Mutating a minibinder against a bacterial response regulator

The target was a response regulator from Desulfomonile tiedjei, a protein with CheY-like receiver, AAA-type ATPase and DNA-binding domains, of which this sequence may cover just one. Its binding site spanned helices, strands and loops, mixing aromatic and aliphatic side chains with charged ones.

Target sequence: MDDQSILEHKRLLVVDDEADVLDIIKEQFPNTIVITGQTFETALELIENENFDLAILDIMGVNGFELLKSCRARHLPAAMLTARAINVESINEAIREGAVSFLPKEELGRLPELVAEILTELEQGRTHWAKLFERFGSYFKNKLGITWKNLEKPQYPGYY

The starting design was a 63-residue minibinder with three helices, the second of which made most of the contacts.

Starting binder sequence: MSLLEEYKEELEELSGSQLRIFLFFFEAVLKEFEEKEDDEDDEEIIEFIKDLIKIVEELIENQ

This is the structural model for those sequences.
Amino acid sequence: MDDQSILEHKRLLVVDDEADVLDIIKEQFPNTIVITGQTFETALELIENENFDLAILDIMGVNGFELLKSCRARHLPAAMLTARAINVESINEAIREGAVSFLPKEELGRLPELVAEILTELEQGRTHWAKLFERFGSYFKNKLGITWKNLEKPQYPGYY
Amino acid sequence: MSLLEEYKEELEELSGSQLRIFLFFFEAVLKEFEEKEDDEDDEEIIEFIKDLIKIVEELIENQ
Repeated sequence: MDDQSILEHKRLLVVDDEADVLDIIKEQFPNTIVITGQTFETALELIENENFDLAILDIMGVNGFELLKSCRARHLPAAMLTARAINVESINEAIREGAVSFLPKEELGRLPELVAEILTELEQGRTHWAKLFERFGSYFKNKLGITWKNLEKPQYPGYY
Repeated sequence: MSLLEEYKEELEELSGSQLRIFLFFFEAVLKEFEEKEDDEDDEEIIEFIKDLIKIVEELIENQ
């Protein structure tokens, strides 16, 4: 019950080139201000000129990694909206560029719950998971030969 | 304590959104590794990754 009250009076930016996705997402958040962008240029203007509590960025279709960099420069926390079939390189890049989480495009109906979780955690300021993430990345690189760049360009993923 | 149990204890300290980062990551690793599976050694690591995914899914459900 109290988990989703954090959504009240929040401002979300949602960027996706598919109008149907944006419409579905907007309908999920009746008590939250949801501002949408369908193009990279529109989203960049919003990031630069308005204030948001969280950005939700489609990795595909609108140059989401460049928008993520812009969000980071503005201290706007950003989660990546993506299919579960995303590859390891994309996850690694998003985390290195400061993504605070990932949201599944296959489960748009759960976004309010997931966004409430993210907002709650951002208010608490916890970022201790990064060391564990780096350990798994190194482990799988050594055991499986997956592509992993954390050893060459370390960053502290997460909000702040 | 086994390696899996050690990681389970560390994963238990994570929030739901943090666990989703690992879920996406473990699923991506599993897919990439399964595309290369022609080797019997791969079965143990595949099962290890699947066990990690199951642990994370259960932890998310219990949040």

All structures and effects on binding described here were computed, and none was measured. Each trial mutated the best design so far, the incumbent, and was compared with it.

Trial 1 put leucine in place of Ile45, a residue of the binder's third helix that rested against target Leu144. Predicted affinity was essentially unchanged, and the starting design remained the incumbent. Leucine kept that contact and also reached target Tyr139, so the position seemed to tolerate a differently branched hydrocarbon.

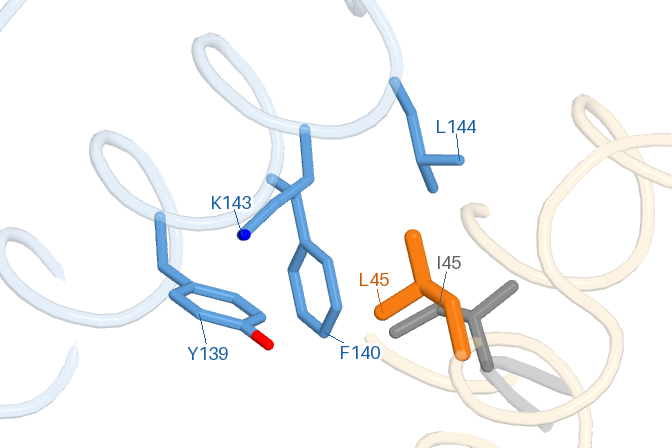
Leucine in place of Ile45 near target Tyr139 and Leu144, with the old side chain gray, the new one orange and target residues blue. The close-ups each come from a single predicted structure, whose polar contacts are dashed; a bond that most other predictions lack is treated as absent in the text.

Trial 2 introduced tryptophan in place of both Leu3 and Phe22. In the first helix, Leu3 had touched target Tyr139; in the second, Phe22 had nestled among target Trp129, Leu132, Phe133 and Phe136. The modelled interface deteriorated sharply, and the pair was discarded. No reliable bound arrangement emerged. The larger rings may not have fitted, but either mutation could have been responsible.

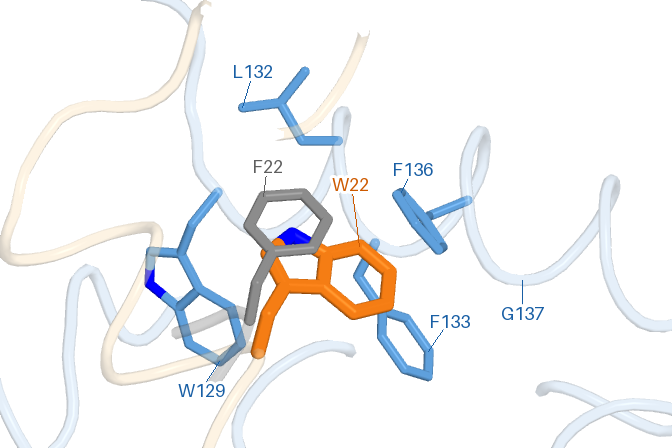
Tryptophan in place of Phe22, with target Trp129, Leu132, Phe133 and Phe136.

Trial 3 tested glutamine in place of Phe25, whose ring projected from the second helix toward target Ile91, Phe133, Phe136, Gly137, Phe140 and Trp148. Predicted affinity decreased, so phenylalanine stayed. Of those partners, glutamine kept only Phe133, while touching target Ile95 and Leu151 and hydrogen bonding to the backbone of target Glu152. A small polar amide was probably a poor substitute for a ring in such a hydrophobic pocket.

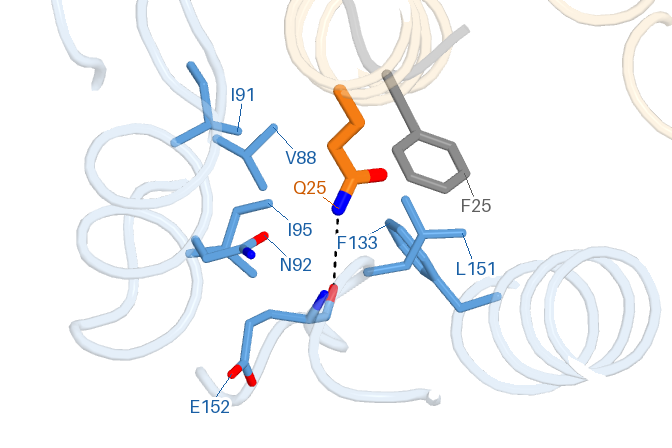
Glutamine in place of Phe25, with target Ile91, Ile95, Phe133, Leu151 and Glu152.

Trial 4 combined leucine in place of Glu10 with alanine in place of Phe25. Glu10, in the first helix, had lain against target Leu132 and formed a salt bridge with target Arg135, while Phe25 had occupied the pocket just described. The modelled interface deteriorated, and neither mutation was kept. Leucine still touched Leu132 but could not pair with the arginine, and alanine reached only target Trp148. Both a lost charge pair and an emptied pocket were plausible costs, which this trial could not separate.

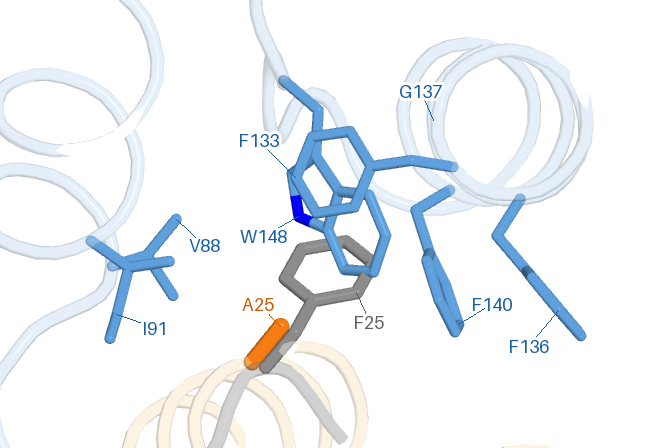
Alanine in place of Phe25, with target Ile91, Phe133, Phe136, Phe140 and Trp148.

In trial 5, the binder carried lysine in place of Arg20, a second-helix residue that touched target Leu114 and lay near the similarly charged target Arg110. Predicted affinity fell, and arginine was retained. Lysine preserved both relationships and even added a salt bridge to target Glu107, so the contacts did not explain the result.

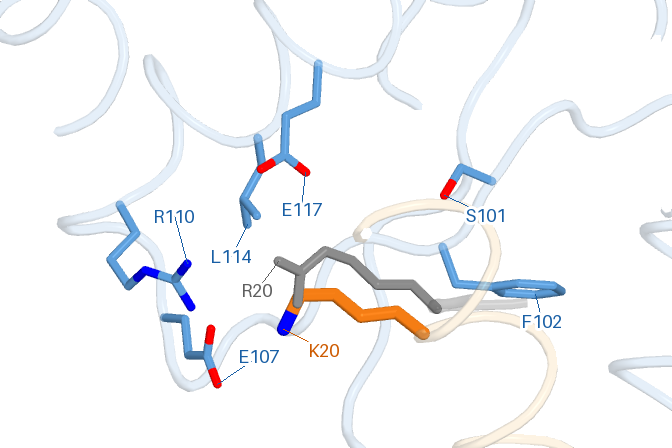
Lysine in place of Arg20, with target Glu107, Arg110 and Leu114.

Trial 6 placed lysine in place of Glu10, the partner of target Leu132 and Arg135. The modelled interface deteriorated, leaving the incumbent as it was. The complex could not be modelled with confidence, so no new contacts could be read. Reversing the charge may have turned attraction to Arg135 into repulsion.

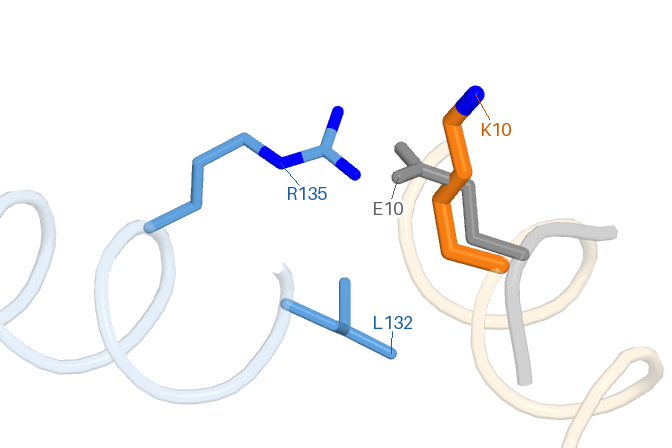
Lysine in place of Glu10, with target Leu132 and Arg135.

Trial 7 used valine in place of Ile45, the neighbor of target Leu144. Predicted affinity held about steady, and the mutation was not adopted. Valine touched target Lys143 as well as Leu144. With isoleucine, leucine and valine all faring alike, the exact shape of this aliphatic side chain appeared to matter little.

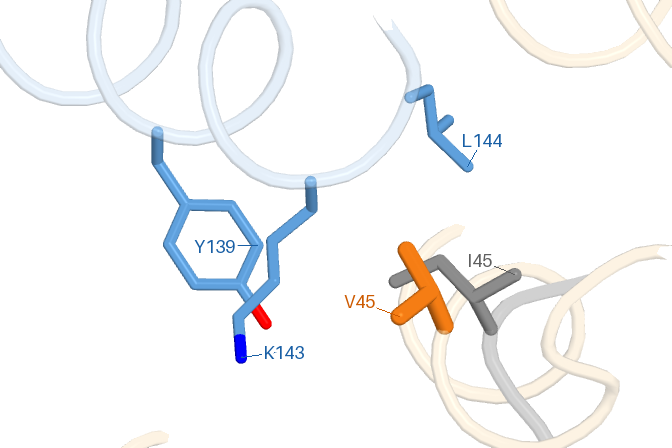
Valine in place of Ile45, with target Tyr139, Lys143 and Leu144.

Trial 8 brought in arginine in place of Ala28, where the second helix met target Asn87 and Val88. This decreased predicted affinity, and alanine stayed. Arginine kept those contacts, reached target Ile91 and hydrogen bonded to the backbone of target Arg84. However, binder Phe24 lost touch with Arg84, and binder Ile45 with target Leu144. The long side chain may have wedged into a close-fitting spot and shifted the surrounding interface.

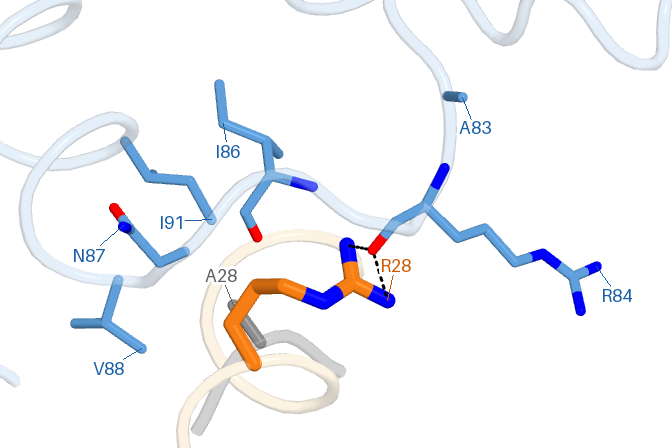
Arginine in place of Ala28, with target Arg84, Asn87, Val88 and Ile91.

Trial 9 tried aspartate in place of Glu10, which bridged to target Arg135 beside Leu132. The modelled interface deteriorated, and glutamate was kept. Aspartate maintained both contacts, and binder Glu57 gained a salt bridge to target Arg84, but binder Phe25 parted from target Phe136. Negative charge alone was apparently not enough. Glutamate's longer reach, or its greater preference for helices, could account for its advantage.

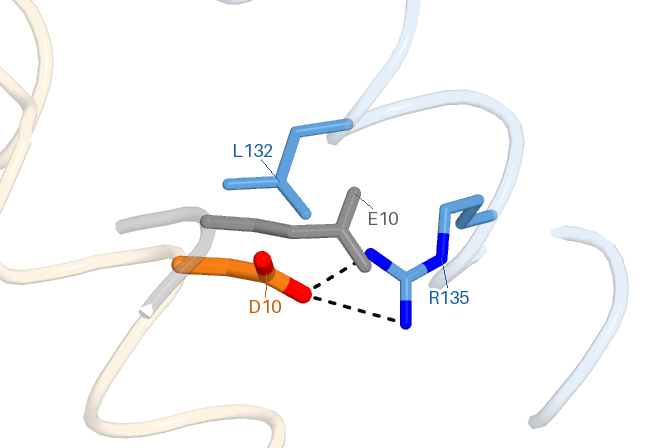
Aspartate in place of Glu10, with target Leu132 and Arg135.

Trial 10 paired isoleucine in place of Leu14 with serine in place of Gln18. Both old residues had touched target Trp129, Leu14 from the loop after the first helix and Gln18 from early in the second. Predicted affinity increased, and the double mutant became the incumbent. Both new residues still met Trp129, with isoleucine adding target Leu132 and serine a hydrogen bond to target Arg126. Binder Glu13 and Ser15 formed hydrogen bonds with target Thr127, while Ser15 gave up its bond to target Glu121. The two loops may have fitted together better, though neither mutation could be credited alone.

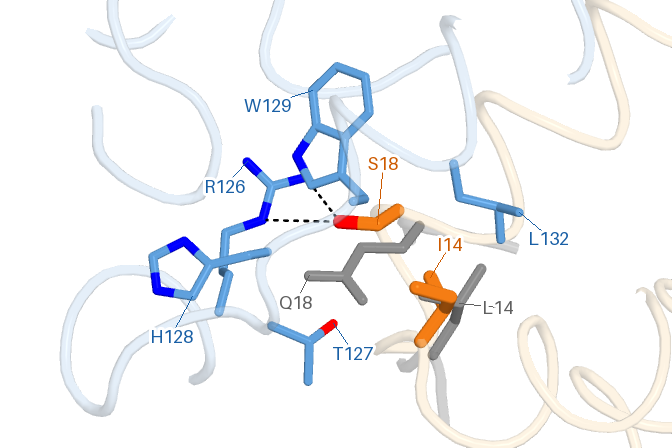
Isoleucine in place of Leu14 and serine in place of Gln18, with target Arg126, Thr127, Trp129 and Leu132.

Trial 11 set lysine in place of Gly16, at the start of the second helix, where the backbone hydrogen bonded to target Glu121. The modelled interface improved, and this mutation was carried forward. Lysine kept the backbone bond and lay along target Glu117, forming a salt bridge with it. Elsewhere some contacts were traded, including a gain between binder Phe25 and target Ile146 and a loss between binder Phe24 and target Ile91. A positive charge probably suited this acidic patch, and replacing flexible glycine may also have steadied the helix.

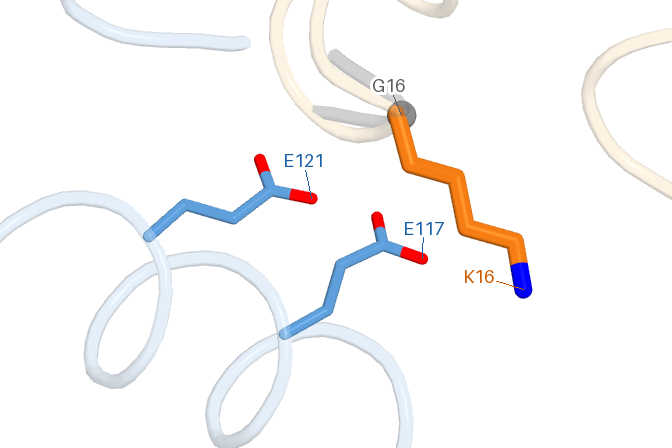
Lysine in place of Gly16, with target Glu117 and Glu121.

Trial 12 examined arginine in place of Lys31, farther along the second helix, against target Ala85. Predicted affinity rose, making this design the incumbent. Arginine still touched Ala85 and hydrogen bonded to the backbones of target Arg84 and Ile86. Nearby, binder Phe24 came against Ile86 and binder Glu32 against target Val88. Arginine's broad guanidinium group can donate hydrogen bonds to several carbonyls at once, which likely suited this target loop.

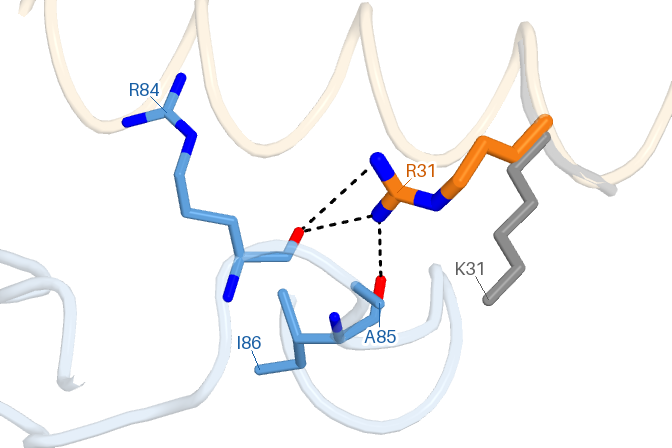
Arginine in place of Lys31, with target Arg84, Ala85 and Ile86.

Trial 13 joined leucine in place of Ile14 with methionine in place of Phe48. Ile14 had touched target Trp129 and Leu132, and Phe48, in the third helix, target Tyr139. The modelled interface deteriorated, and both mutations were dropped. Leucine exchanged Leu132 for target His128, while methionine touched target Phe140 as well as Tyr139. Binder Glu13 and Ser15 lost their bonds to target Thr127, and binder Ser15 and Ser18 bonded to target Glu121. Either the rearranged loop or the missing aromatic ring might have been the cost.

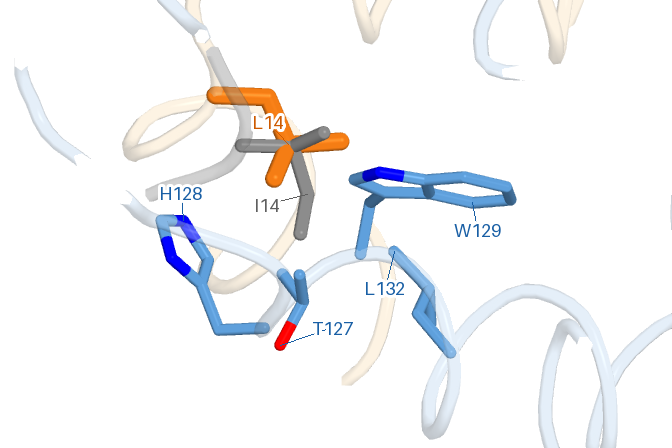
Leucine in place of Ile14, with target Thr127, His128, Trp129 and Leu132.

Trial 14 took leucine in place of Ile14 together with glycine in place of Ser15. The isoleucine had rested on target Trp129 and Leu132, and the serine had hydrogen bonded to target Thr127. Predicted affinity barely moved, so the incumbent stood. Leucine touched only Trp129, glycine merely grazed target Glu121, and binder Lys16 lost its salt bridge to target Glu117. The contacts did not explain why these losses cost so little, but the result cautioned against treating Ile14 or any of those bonds as essential.

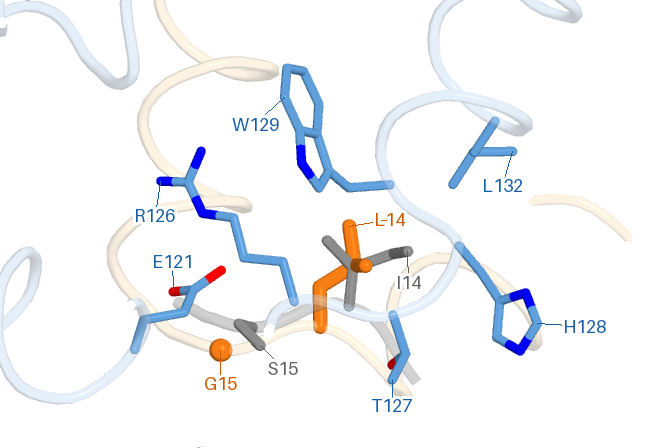
Leucine in place of Ile14 and glycine in place of Ser15, with target Glu121, Thr127, Trp129 and Leu132.

Trial 15 had valine in place of Phe33, late in the second helix beside target Leu144. The modelled interface was of much the same quality, and the mutation was not taken up. Valine still reached Leu144, while binder Ile45 gained target Tyr139 and Phe140, and binder Phe48 also met Phe140. The third helix may have settled closer, compensating for the smaller side chain.

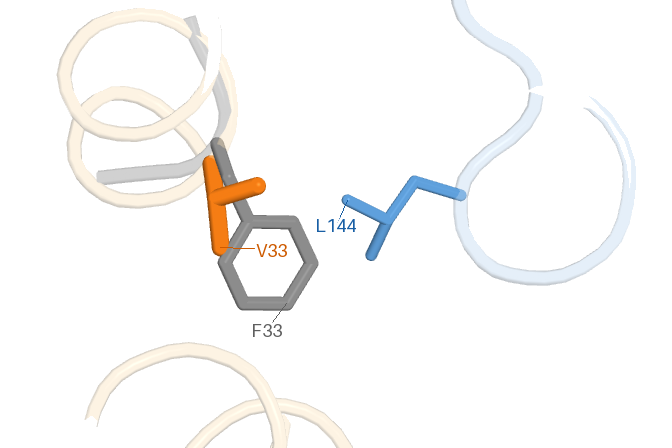
Valine in place of Phe33, with target Leu144.

Trial 16 put lysine in place of Leu11, a first-helix residue in contact with target Leu132. Predicted affinity decreased steeply, and leucine stayed. No dependable model of the complex resulted. A charge here may have disrupted hydrophobic contact with the target, the packing of the binder's own helices, or both.

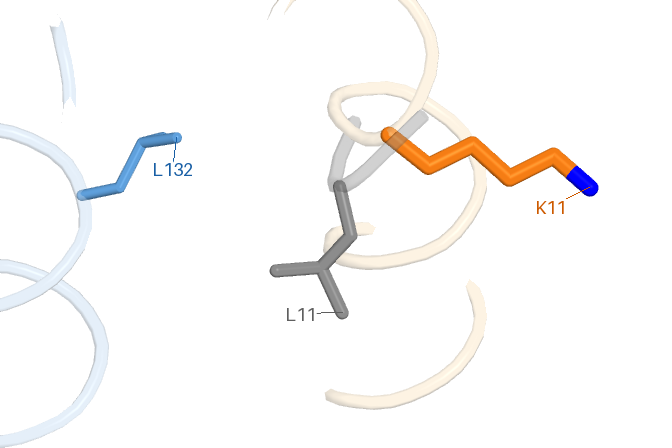
Lysine in place of Leu11, with target Leu132.

The best design overall came from trial 12, with isoleucine in place of Leu14, lysine in place of Gly16, serine in place of Gln18 and arginine in place of Lys31. Its interface was modelled with confidence, and its predicted affinity was far higher than at the start.

Final binder sequence: MSLLEEYKEELEEISKSSLRIFLFFFEAVLREFEEKEDDEDDEEIIEFIKDLIKIVEELIENQ

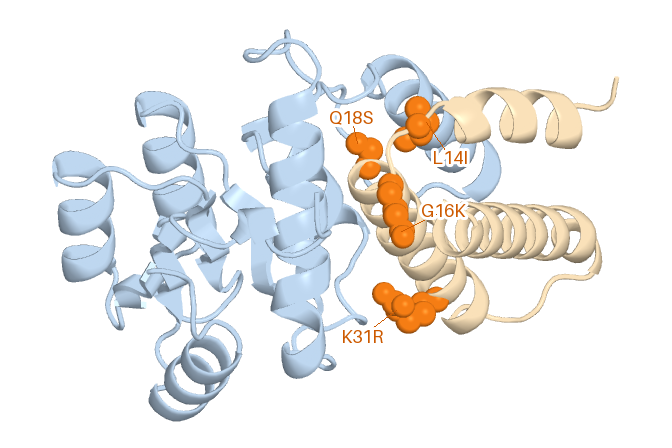
The whole final complex, with the target pale blue, the binder pale orange and the side chains that differ from the start as orange spheres.

Taken together, the predictions favored a hydrophobic face on the binder's second helix, with aromatic Phe25 among target Ile91, Phe133, Phe136, Phe140 and Trp148. Binder Ile21, Phe22, Phe24 and Phe26 extended that face, though none was tested alone. They also favored hydrophobic Leu11 against target Leu132 and small Ala28 against target Asn87 and Val88, whereas binder positions 33 and 45 tolerated other aliphatic side chains.

Around this core, the predictions favored binder Glu10 facing target Arg135, Lys16 beside target Glu117, Arg31 against the target backbone at Arg84 and Ile86, arginine over lysine at binder position 20, and Ile14 with Ser18 as a pair near target Trp129. On the binder, they argued against a small or polar residue at 25, lysine at 11, arginine at 28, a shortened or reversed charge at 10, and tryptophans at 3 and 22 together.